# Substitutions in a minibinder against a Thioalkalivibrio histidine phosphatase family protein

The target, a histidine phosphatase family protein from Thioalkalivibrio denitrificans: MTHKRFITCCLLVILAATAGCAPRMWSPEGTTTTVVLVRHTERSMITEELTDAGRARAAALPAAVADLDIVAIYSPDLSRNIDTAAPLALERGLPIIRMPANPDETEVARRLLSDHPGATVLWVGNITNLDRIFAILGGKGPPPVEYGDLYILRVPDSGDSQLVKRHFGE

The starting design, a 73-residue minibinder: MTEEELKKEVEREMRKVAERKLDELLKEIPPDELEIHGFIGYVKVAGKTYPGYVNITRIPGTNKHKIKVVVGN

Modelled complex:
């Protein structure tokens, strides 16, 4: 075996162990929950507010998920994350459910799966929480940490999660 | 420091962290079996701390790796 694309389970576990390890979670019995994962869009590293490019990309989120019946939108309580979610929240008439700014990723994953079992929910995250939540939900390979990444993760009540990758904005 | 200068400096420091982590792992793992995707640590620039996220892939036909960094949290 000369090449392993996804860093074997052992290698990924080693990296996760240095950052802390959380157990994998599944959807409640009898359900498959669809979790949409995006990062907040482009922001100033000085002011932390979305840039013009970030606002334009956030405005493209509704079109990119127009075919998905998202019933709940979750975000850490950070302006850049909230502002990324805002165009979709406004279009769908949904509140943005605010989690702590530095959230417990295990608690986030639990709520994403259990608040609306079998439905479709959105997390608008940051590099660190996306890395951990994607793994907890059974994601494999690189998490959605680049601007415009849009992952649709179908989390069953047992076995492997199914991933579809999209993109939003330019 | 401008936005662009700040971003470039953070990327430069993250690349240094990534290179050290890669060198550490290469002591235990053959080059053709090692690719890294994820969080690798933190960097400090201008008094602020940034998480380091990387995609490290092997360059085909060599024992070298390409490092792509992702900045900002």
């Amino acid at each position: 075996m000369t090449h392993k694309r996804f860093i074997t389970c052992c290698l990924l576990v080693i990296l996760a162990a240095t950052a802390g390890c959380a157990p994998r979670m599944w959807s409640p019995e009898g359900t498959t929950t669809t979790v949409v994962l995006v990062r907040h869009t482009e922001r100033s590293m000085i002011t932390e507010e979305l840039t013009d490019a970030g606002r334009a990309r956030a405005a493209a989120l509704p079109a990119a998920v127009a075919d998905l019946d998202i019933v709940a939108i979750y975000s850490p309580d950070l302006s850049r994350n909230i502002d990324t979610a805002a165009p979709l929240a406004l279009e769908r008439g949904l509140p943005i459910i605010r989690m702590p700014a530095n959230p417990d990723e295990t608690e986030v994953a639990r709520r994403l799966l259990s608040d609306h079992p079998g439905a479709t929910v959105l997390w608008v995250g940051n590099i660190t929480n996306l890395d951990r939540i994607f793994a907890i939900l059974g994601g494999k390979g690189p998490p959605p940490v680049e601007y415009g990444d849009l992952y649709i993760l179908r989390v069953p009540d047992s076995g492997d999660s199914q991933l579809v990758k999209r993109h939003f904005g330019e | 420091m401008t936005e662009e200068e700040l971003k470039k400096e953070v990327e430069r420091e993250m690349r240094k962290v990534a290179e050290r982590k890669l060198d550490e792992l290469l002591k235990e793992i053959p080059p053709d079996e090692l690719e890294i995707h994820g969080f690798i640590g933190y960097v400090k620039v201008a008094g602020k701390t940034y998480p380091g996220y990387v995609n490290i892939t092997r360059i085909p036909g060599t024992n070298k790796h390409k490092i792509k960094v992702v900045v900002g949290n």

The site has three parts. The binder's first helix lies against the target loop carrying Ser44, Met45 and Ile46. Its C-terminal residues hydrogen-bond to target Arg39, His40, Asn126, Ile127 and Thr128. Its sheet covers target Ile127, Thr128 and Asp131, on a helix, and the loop from Pro142 to Glu146.

All structures and binding changes here come from prediction, not from experiment. Each step alters the current lead, initially the starting design, and is judged against it.

Step 1. The substitution p.Glu33Met replaces a loop glutamate that only grazes target Thr2. The score is essentially unchanged, and the starting design stays. Met33 finds no steady partner, and although the pose shifts to put binder Phe39 on target Ile127, Thr128 and Asp131, this brings no net benefit.

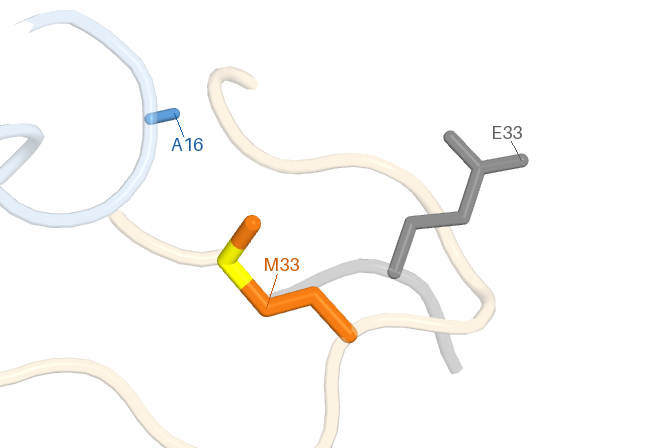
The p.Glu33Met site near target Ala16, with the old binder laid onto the new pose; the old side chain is gray, the new one orange and target residues blue. Dashes in these pictures mark polar contacts in a single prediction; only those that persist from model to model count as bonds in the text.

Step 2. In the second strand, p.Asn55Phe changes a residue that just brushes target Pro142 and Glu146. The modelled interaction gets stronger, and this becomes the current lead. Phe55 packs against target Pro142 and Val145, which probably suit an aromatic ring better than a small polar amide. As the pose adjusts, binder Phe39 meets target Ile127 and Thr128, while binder Val71 loses its backbone hydrogen bond to target Arg39.

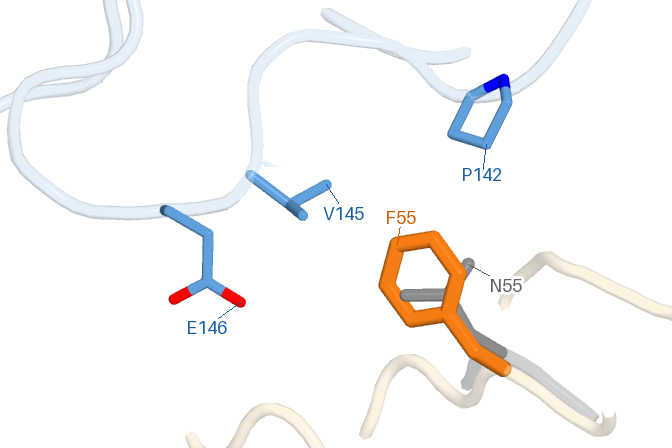
The p.Asn55Phe site with target Pro142, Val145 and Glu146.

Step 3. This step combines p.Glu3Arg, p.Arg58His and p.Asn73Thr. Glu3 hydrogen-bonds to target Ser44 and the Met45 backbone, Arg58 has no stable contact, and Asn73 bonds to target His40, Asn126, Ile127 and Thr128. The variant scores far below the current lead and is dropped. It cannot be placed on the target with confidence. Disturbing two hydrogen-bonding anchors at once is a plausible cause, but the individual effects cannot be separated.

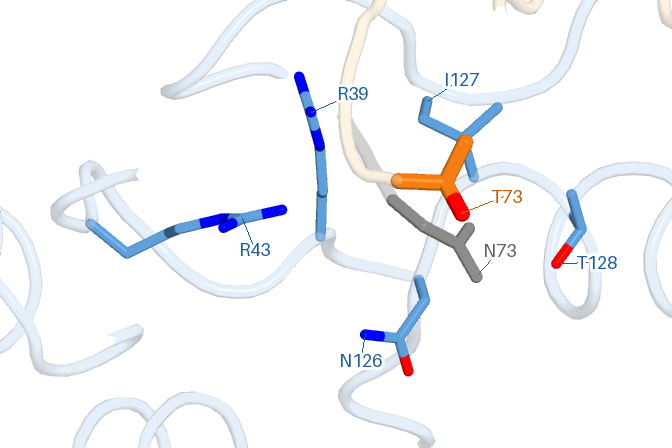
The p.Asn73Thr site with target Arg39, Arg43, Asn126, Ile127 and Thr128.

Step 4. With p.Lys7Glu, the charge is reversed on a helix residue lying against target Met45. The score holds level, so the current lead stands. Glu7 also rests on Met45, suggesting that this contact uses the aliphatic stem common to both side chains.

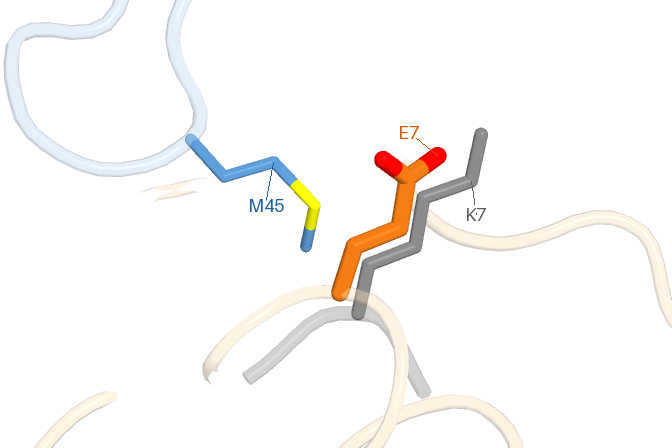
The p.Lys7Glu site with target Met45.

Step 5. The helix receives p.Glu3Asp, p.Lys7Glu and p.Lys21Arg. Glu3 bonds to target Ser44 and the Met45 backbone, Lys7 leans on Met45, and Lys21 has no regular partner. The design scores above the current lead, and all three are carried forward. In a shifted pose, Asp3 keeps those bonds and adds one to the target Ile46 backbone, Glu7 stays on Met45, and Arg21 skims target Ile14. The shorter carboxylate may fit this loop well, but it is never tested alone, so the gain belongs to the set.

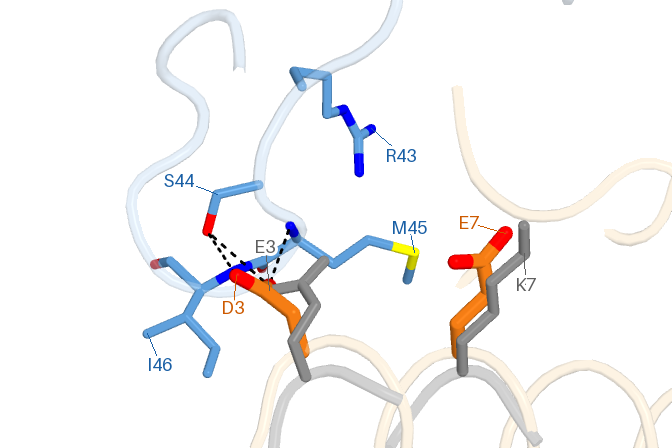
The p.Glu3Asp and p.Lys7Glu sites with target Arg43, Ser44, Met45 and Ile46.

Step 6. In the first strand, p.His37Tyr replaces a histidine that bonds to the target Gly141 backbone and packs against Gly141 and Pro142. The modelled interaction gets stronger, making this the current lead. Tyr37 itself has no steady target contact, so the benefit is probably indirect. The binder resettles, with its Ile40 taking over from Phe39 on target Thr128 and Asp131, and its Gly72 backbone bonding to target Arg39.

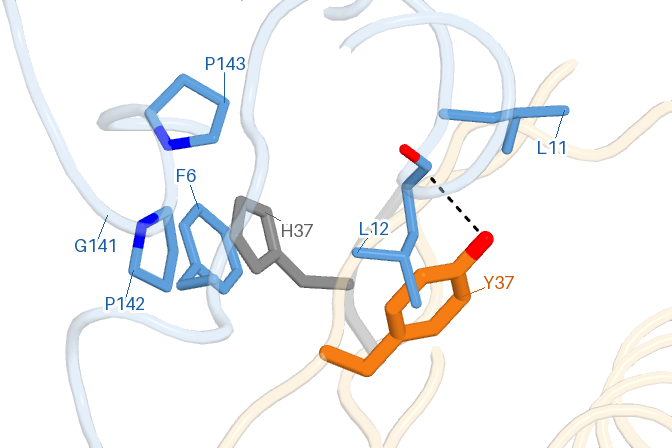
The p.His37Tyr site with target Phe6, Leu11, Leu12 and Gly141 to Pro143.

Step 7. At the C terminus, p.Asn73Asp alters the residue bonded to target His40, Asn126, Ile127 and Thr128. It scores about even with the current lead and is not kept. Asp73 reproduces the network, and binder Val70 gains contact with target Ile127. Both side chains offer an acceptor oxygen at the same reach, which may matter more than charge.

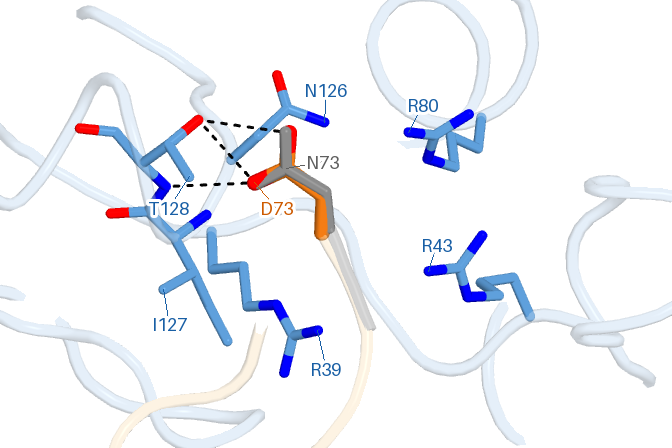
The p.Asn73Asp site with target Arg39, Arg43, Arg80 and Asn126 to Thr128.

Step 8. The substitution p.Glu35Asp shortens a loop residue with no lasting target contact. The modelled interaction gets weaker, and the change is discarded. Asp35 has no partner either, so local contacts do not explain the result. The pose does move: binder Tyr37 lands on target Gly141 and Pro142, Ile40 leaves target Thr128 and Asp131, and Glu7 leaves target Met45.

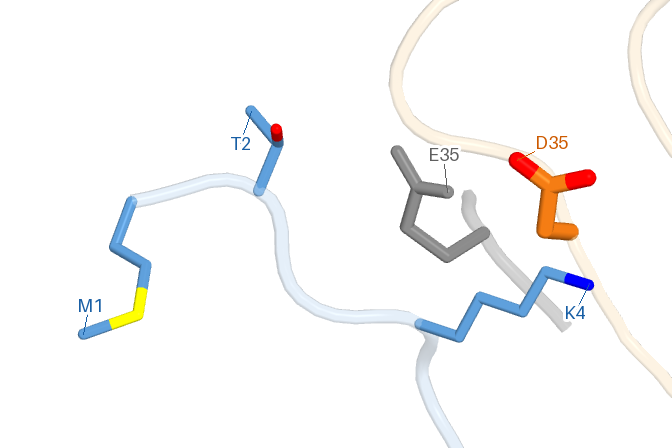
The p.Glu35Asp site with target Met1, Thr2 and Lys4.

Step 9. Next, p.Ile40Ala trims the strand residue packed against target Ile127, Thr128 and Asp131. This scores below the current lead, so isoleucine stays. The pose shifts and Ala40 hardly reaches Asp131. A methyl group is presumably too small to cover this face of the target helix.

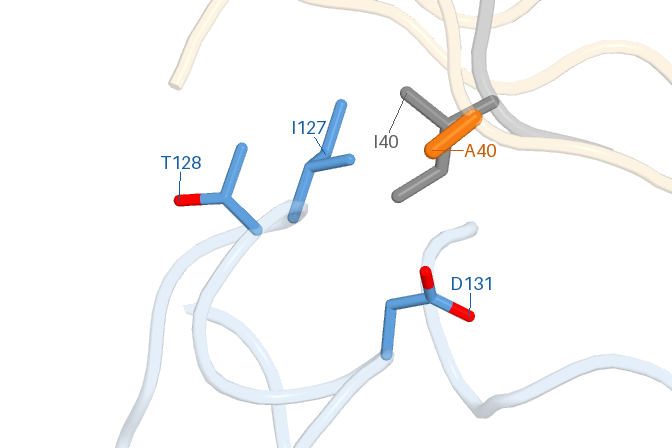
The p.Ile40Ala site with target Ile127, Thr128 and Asp131.

Step 10. With p.Asp3Ile, a hydrocarbon replaces the carboxylate bonded to target Ser44 and the Met45 and Ile46 backbone. The modelled interaction gets much weaker, and Asp3 is retained. Ile3 packs against target Ile46 but cannot accept hydrogen bonds, the likely reason for the drop. The whole binder moves, and its Ile40 and Pro51 both come off target Thr128.

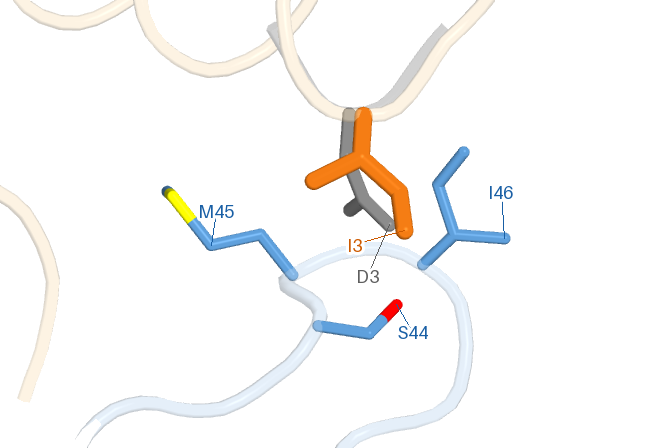
The p.Asp3Ile site with target Ser44, Met45 and Ile46.

Step 11. The substitution p.Glu33Ala shortens a loop side chain that has no steady partner in the current lead. The variant scores below that lead and is set aside. Ala33 only grazes target Thr2, while binder Ile40 again slips off target Thr128 and Asp131. Since methionine was tolerated in an earlier background, lost charge alone is an unconvincing explanation, and the contacts at this position offer no other.

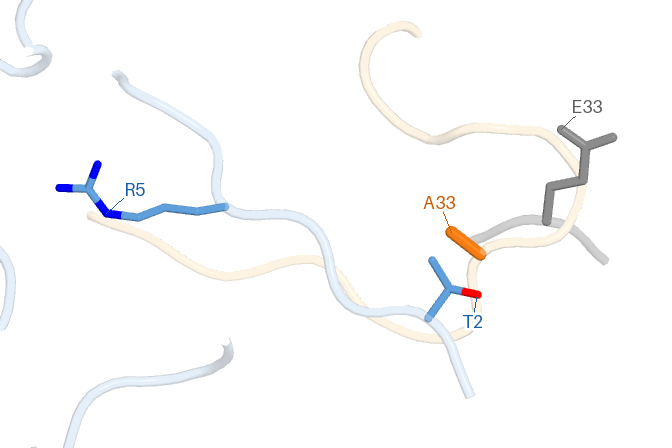
The p.Glu33Ala site with target Thr2 and Arg5.

Step 12. Here p.Thr2Leu, p.Ile40Asn and p.Lys68Val come together. Thr2 brushes target Ile46, Ile40 covers target Ile127, Thr128 and Asp131, and Lys68 forms a salt bridge with target Glu146. The result scores far below the current lead, and none is kept. Leu2 remains peripheral, Asn40 only skims target Leu12, and Val68 cannot make the salt bridge. Losing both the packing and the charge pair could account for the fall, in unknown proportions.

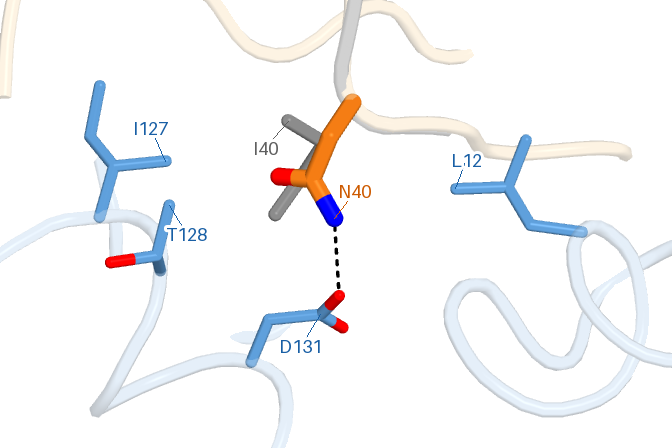
The p.Ile40Asn site with target Leu12, Ile127, Thr128 and Asp131.

Step 13. The substitution p.Glu35Tyr puts a ring at a loop position that lacks a stable target contact. The modelled interaction gets far weaker, and the current lead stands. Tyr35 bonds to target His3 and Lys4 and packs on His3 and Pro142, while binder Leu25, Glu28 and Asp32 also engage the target's N-terminal stretch. These additions apparently fail to make up for binder Ile40 and Asn73 losing their packing on target Thr128.

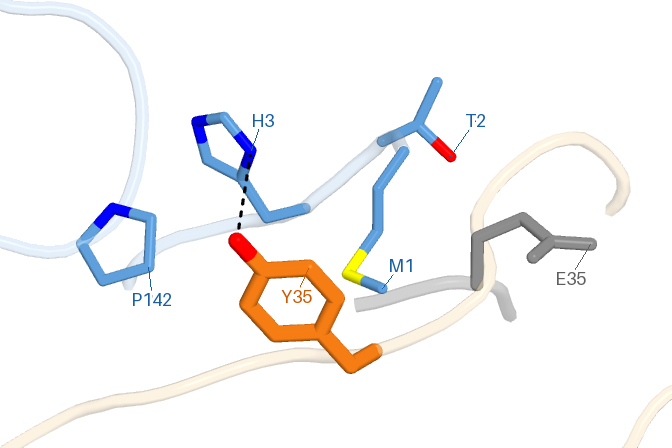
The p.Glu35Tyr site with target Met1, Thr2, His3 and Pro142.

Step 14. In the helix, p.Leu6Phe enlarges a side chain resting on target Met45. The score hardly moves, and leucine stays. Phe6 packs on the same methionine, though binder Asp3 loses its bond to the Met45 backbone. Either hydrophobic residue seems adequate here.

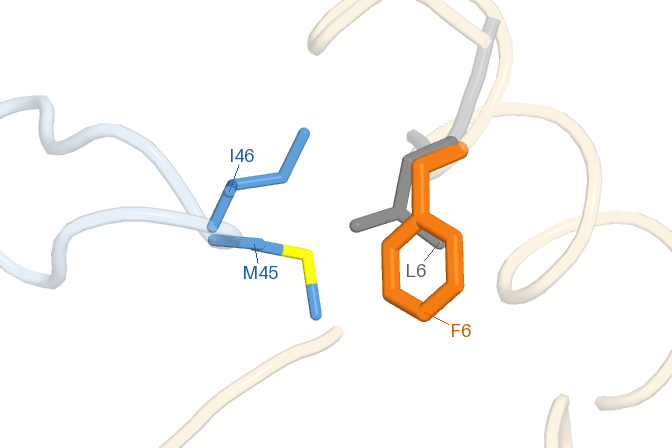
The p.Leu6Phe site with target Met45 and Ile46.

Step 15. In the third strand, p.Val71Ile extends a residue whose backbone bonds to target Arg39. It scores below the current lead and is not adopted. Ile71 keeps that bond and reaches target Met45, but binder Gly72 loses its own bond to Arg39, and Ile40 leaves target Thr128 and Asp131. The added bulk may nudge the sheet out of position.

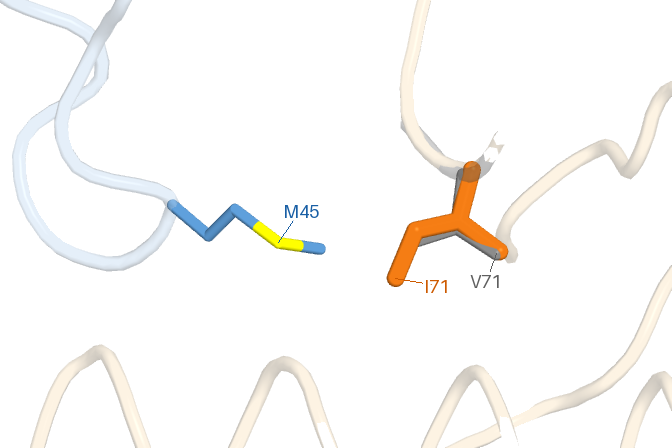
The p.Val71Ile site with target Met45.

Step 16. This variant carries p.Glu33Lys, p.Ile36Gln and p.Tyr37His. Of the old residues, only Ile36 has a steady contact, with target Pro142. The modelled interaction gets much weaker, and the set is rejected. Lys33 and Gln36 find no partner, His37 returns to target Gly141 and Pro142, and binder Phe39 replaces Ile40 on target Thr128 and Asp131. This resembles a reversal of step 6, though any of the three could contribute.

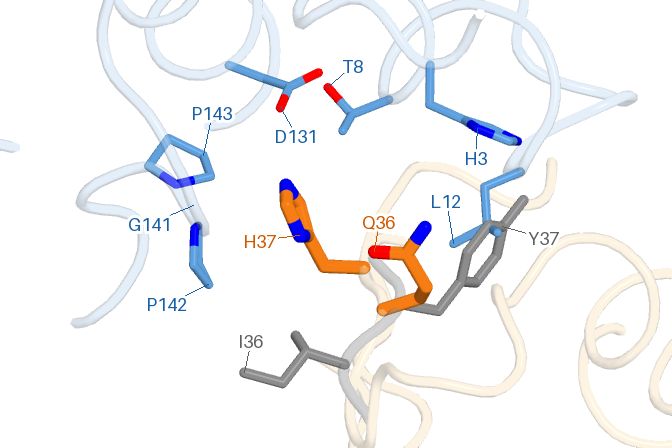
The p.Tyr37His and p.Ile36Gln sites with target His3, Thr8, Leu12, Asp131 and Gly141 to Pro143.

Step 17. With p.Tyr37Lys, a flexible cation replaces a ring that makes no steady target contact. The design scores far below the current lead, so tyrosine remains. Lys37 packs against target Pro142, and binder Ile40 loses target Thr128 and Asp131. Tyrosine thus seems to favor a pose that neither histidine nor lysine supports.

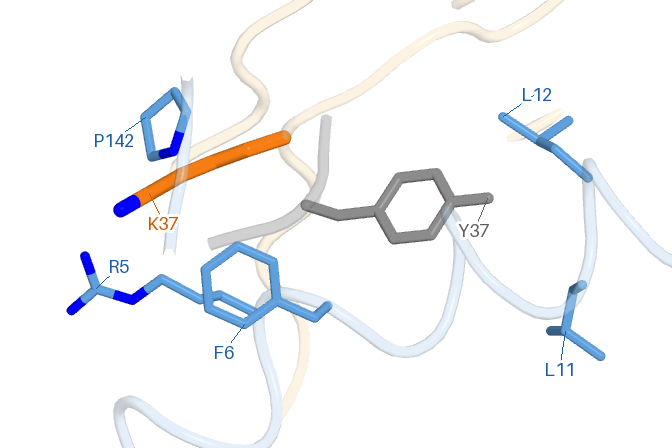
The p.Tyr37Lys site with target Arg5, Phe6, Leu11, Leu12 and Pro142.

Step 18. The substitutions are p.Arg21Tyr, p.Glu33Gln and p.Val71Trp. Arg21 and Glu33 have no regular partners, and the Val71 backbone bonds to target Arg39. The modelled interaction gets far weaker, leaving the current lead in place. Tyr21 grazes target Cys9 and Gln33 stays unpaired. Trp71 keeps the backbone bond and reaches target Met45, while binder Ile40 comes off target Thr128 and Asp131. The resemblance to step 15 suggests crowding at position 71, without isolating it.

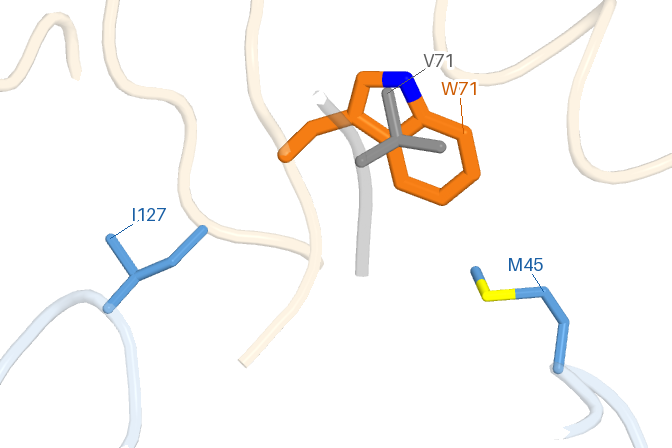
The p.Val71Trp site with target Met45 and Ile127.

The best design is the one from step 6, carrying p.Glu3Asp, p.Lys7Glu, p.Lys21Arg, p.His37Tyr and p.Asn55Phe. It scores far above the starting design, and its interface is predicted with confidence.

Its sequence: MTDEELEKEVEREMRKVAERRLDELLKEIPPDELEIYGFIGYVKVAGKTYPGYVFITRIPGTNKHKIKVVVGN

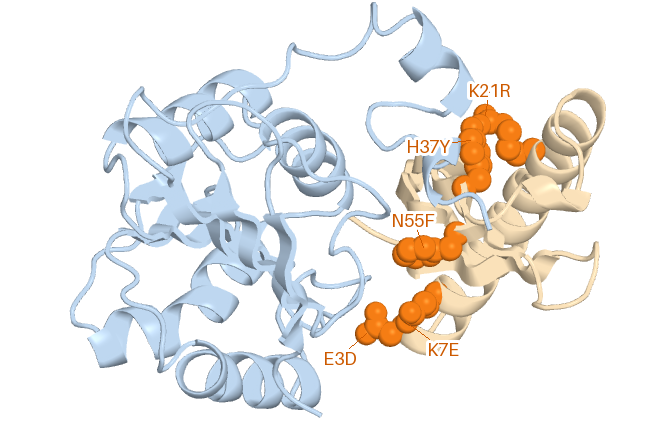
The final complex, with the target pale blue, the binder pale orange and the side chains that differ from the start as orange spheres.

At the target's Ser44 to Ile46 loop, the predictions favor a carboxylate at binder position 3, with Leu6, Val10, Tyr50 and the stem of residue 7 around target Met45. At the binder's C terminus they favor asparagine or aspartate at 73 against target Ile127 and Thr128, beside the backbone bonds from Val71 and Gly72 to target Arg39.

Across the sheet, they favor a sizeable hydrophobic residue, isoleucine here, at binder position 40 on the target helix, and an aromatic ring at 55 beside Tyr53 on target Pro142 and Val145. Tyrosine is preferred at 37, apparently for its effect on the pose. Binder Lys48 and Lys68 pair with target Glu48 and Glu146, though neither is tested alone.

The models argue against a hydrophobic residue at binder position 3, a small one at 40, extra bulk at 71, and casual changes to the loop at 33 and 35. New contacts with target Met45 or the target's N terminus are no guarantee of a gain. Every variant that scores below the final design after step 6 loses the packing of binder residue 40 on target Thr128 and Asp131, which makes that contact the clearest sign of the favored pose.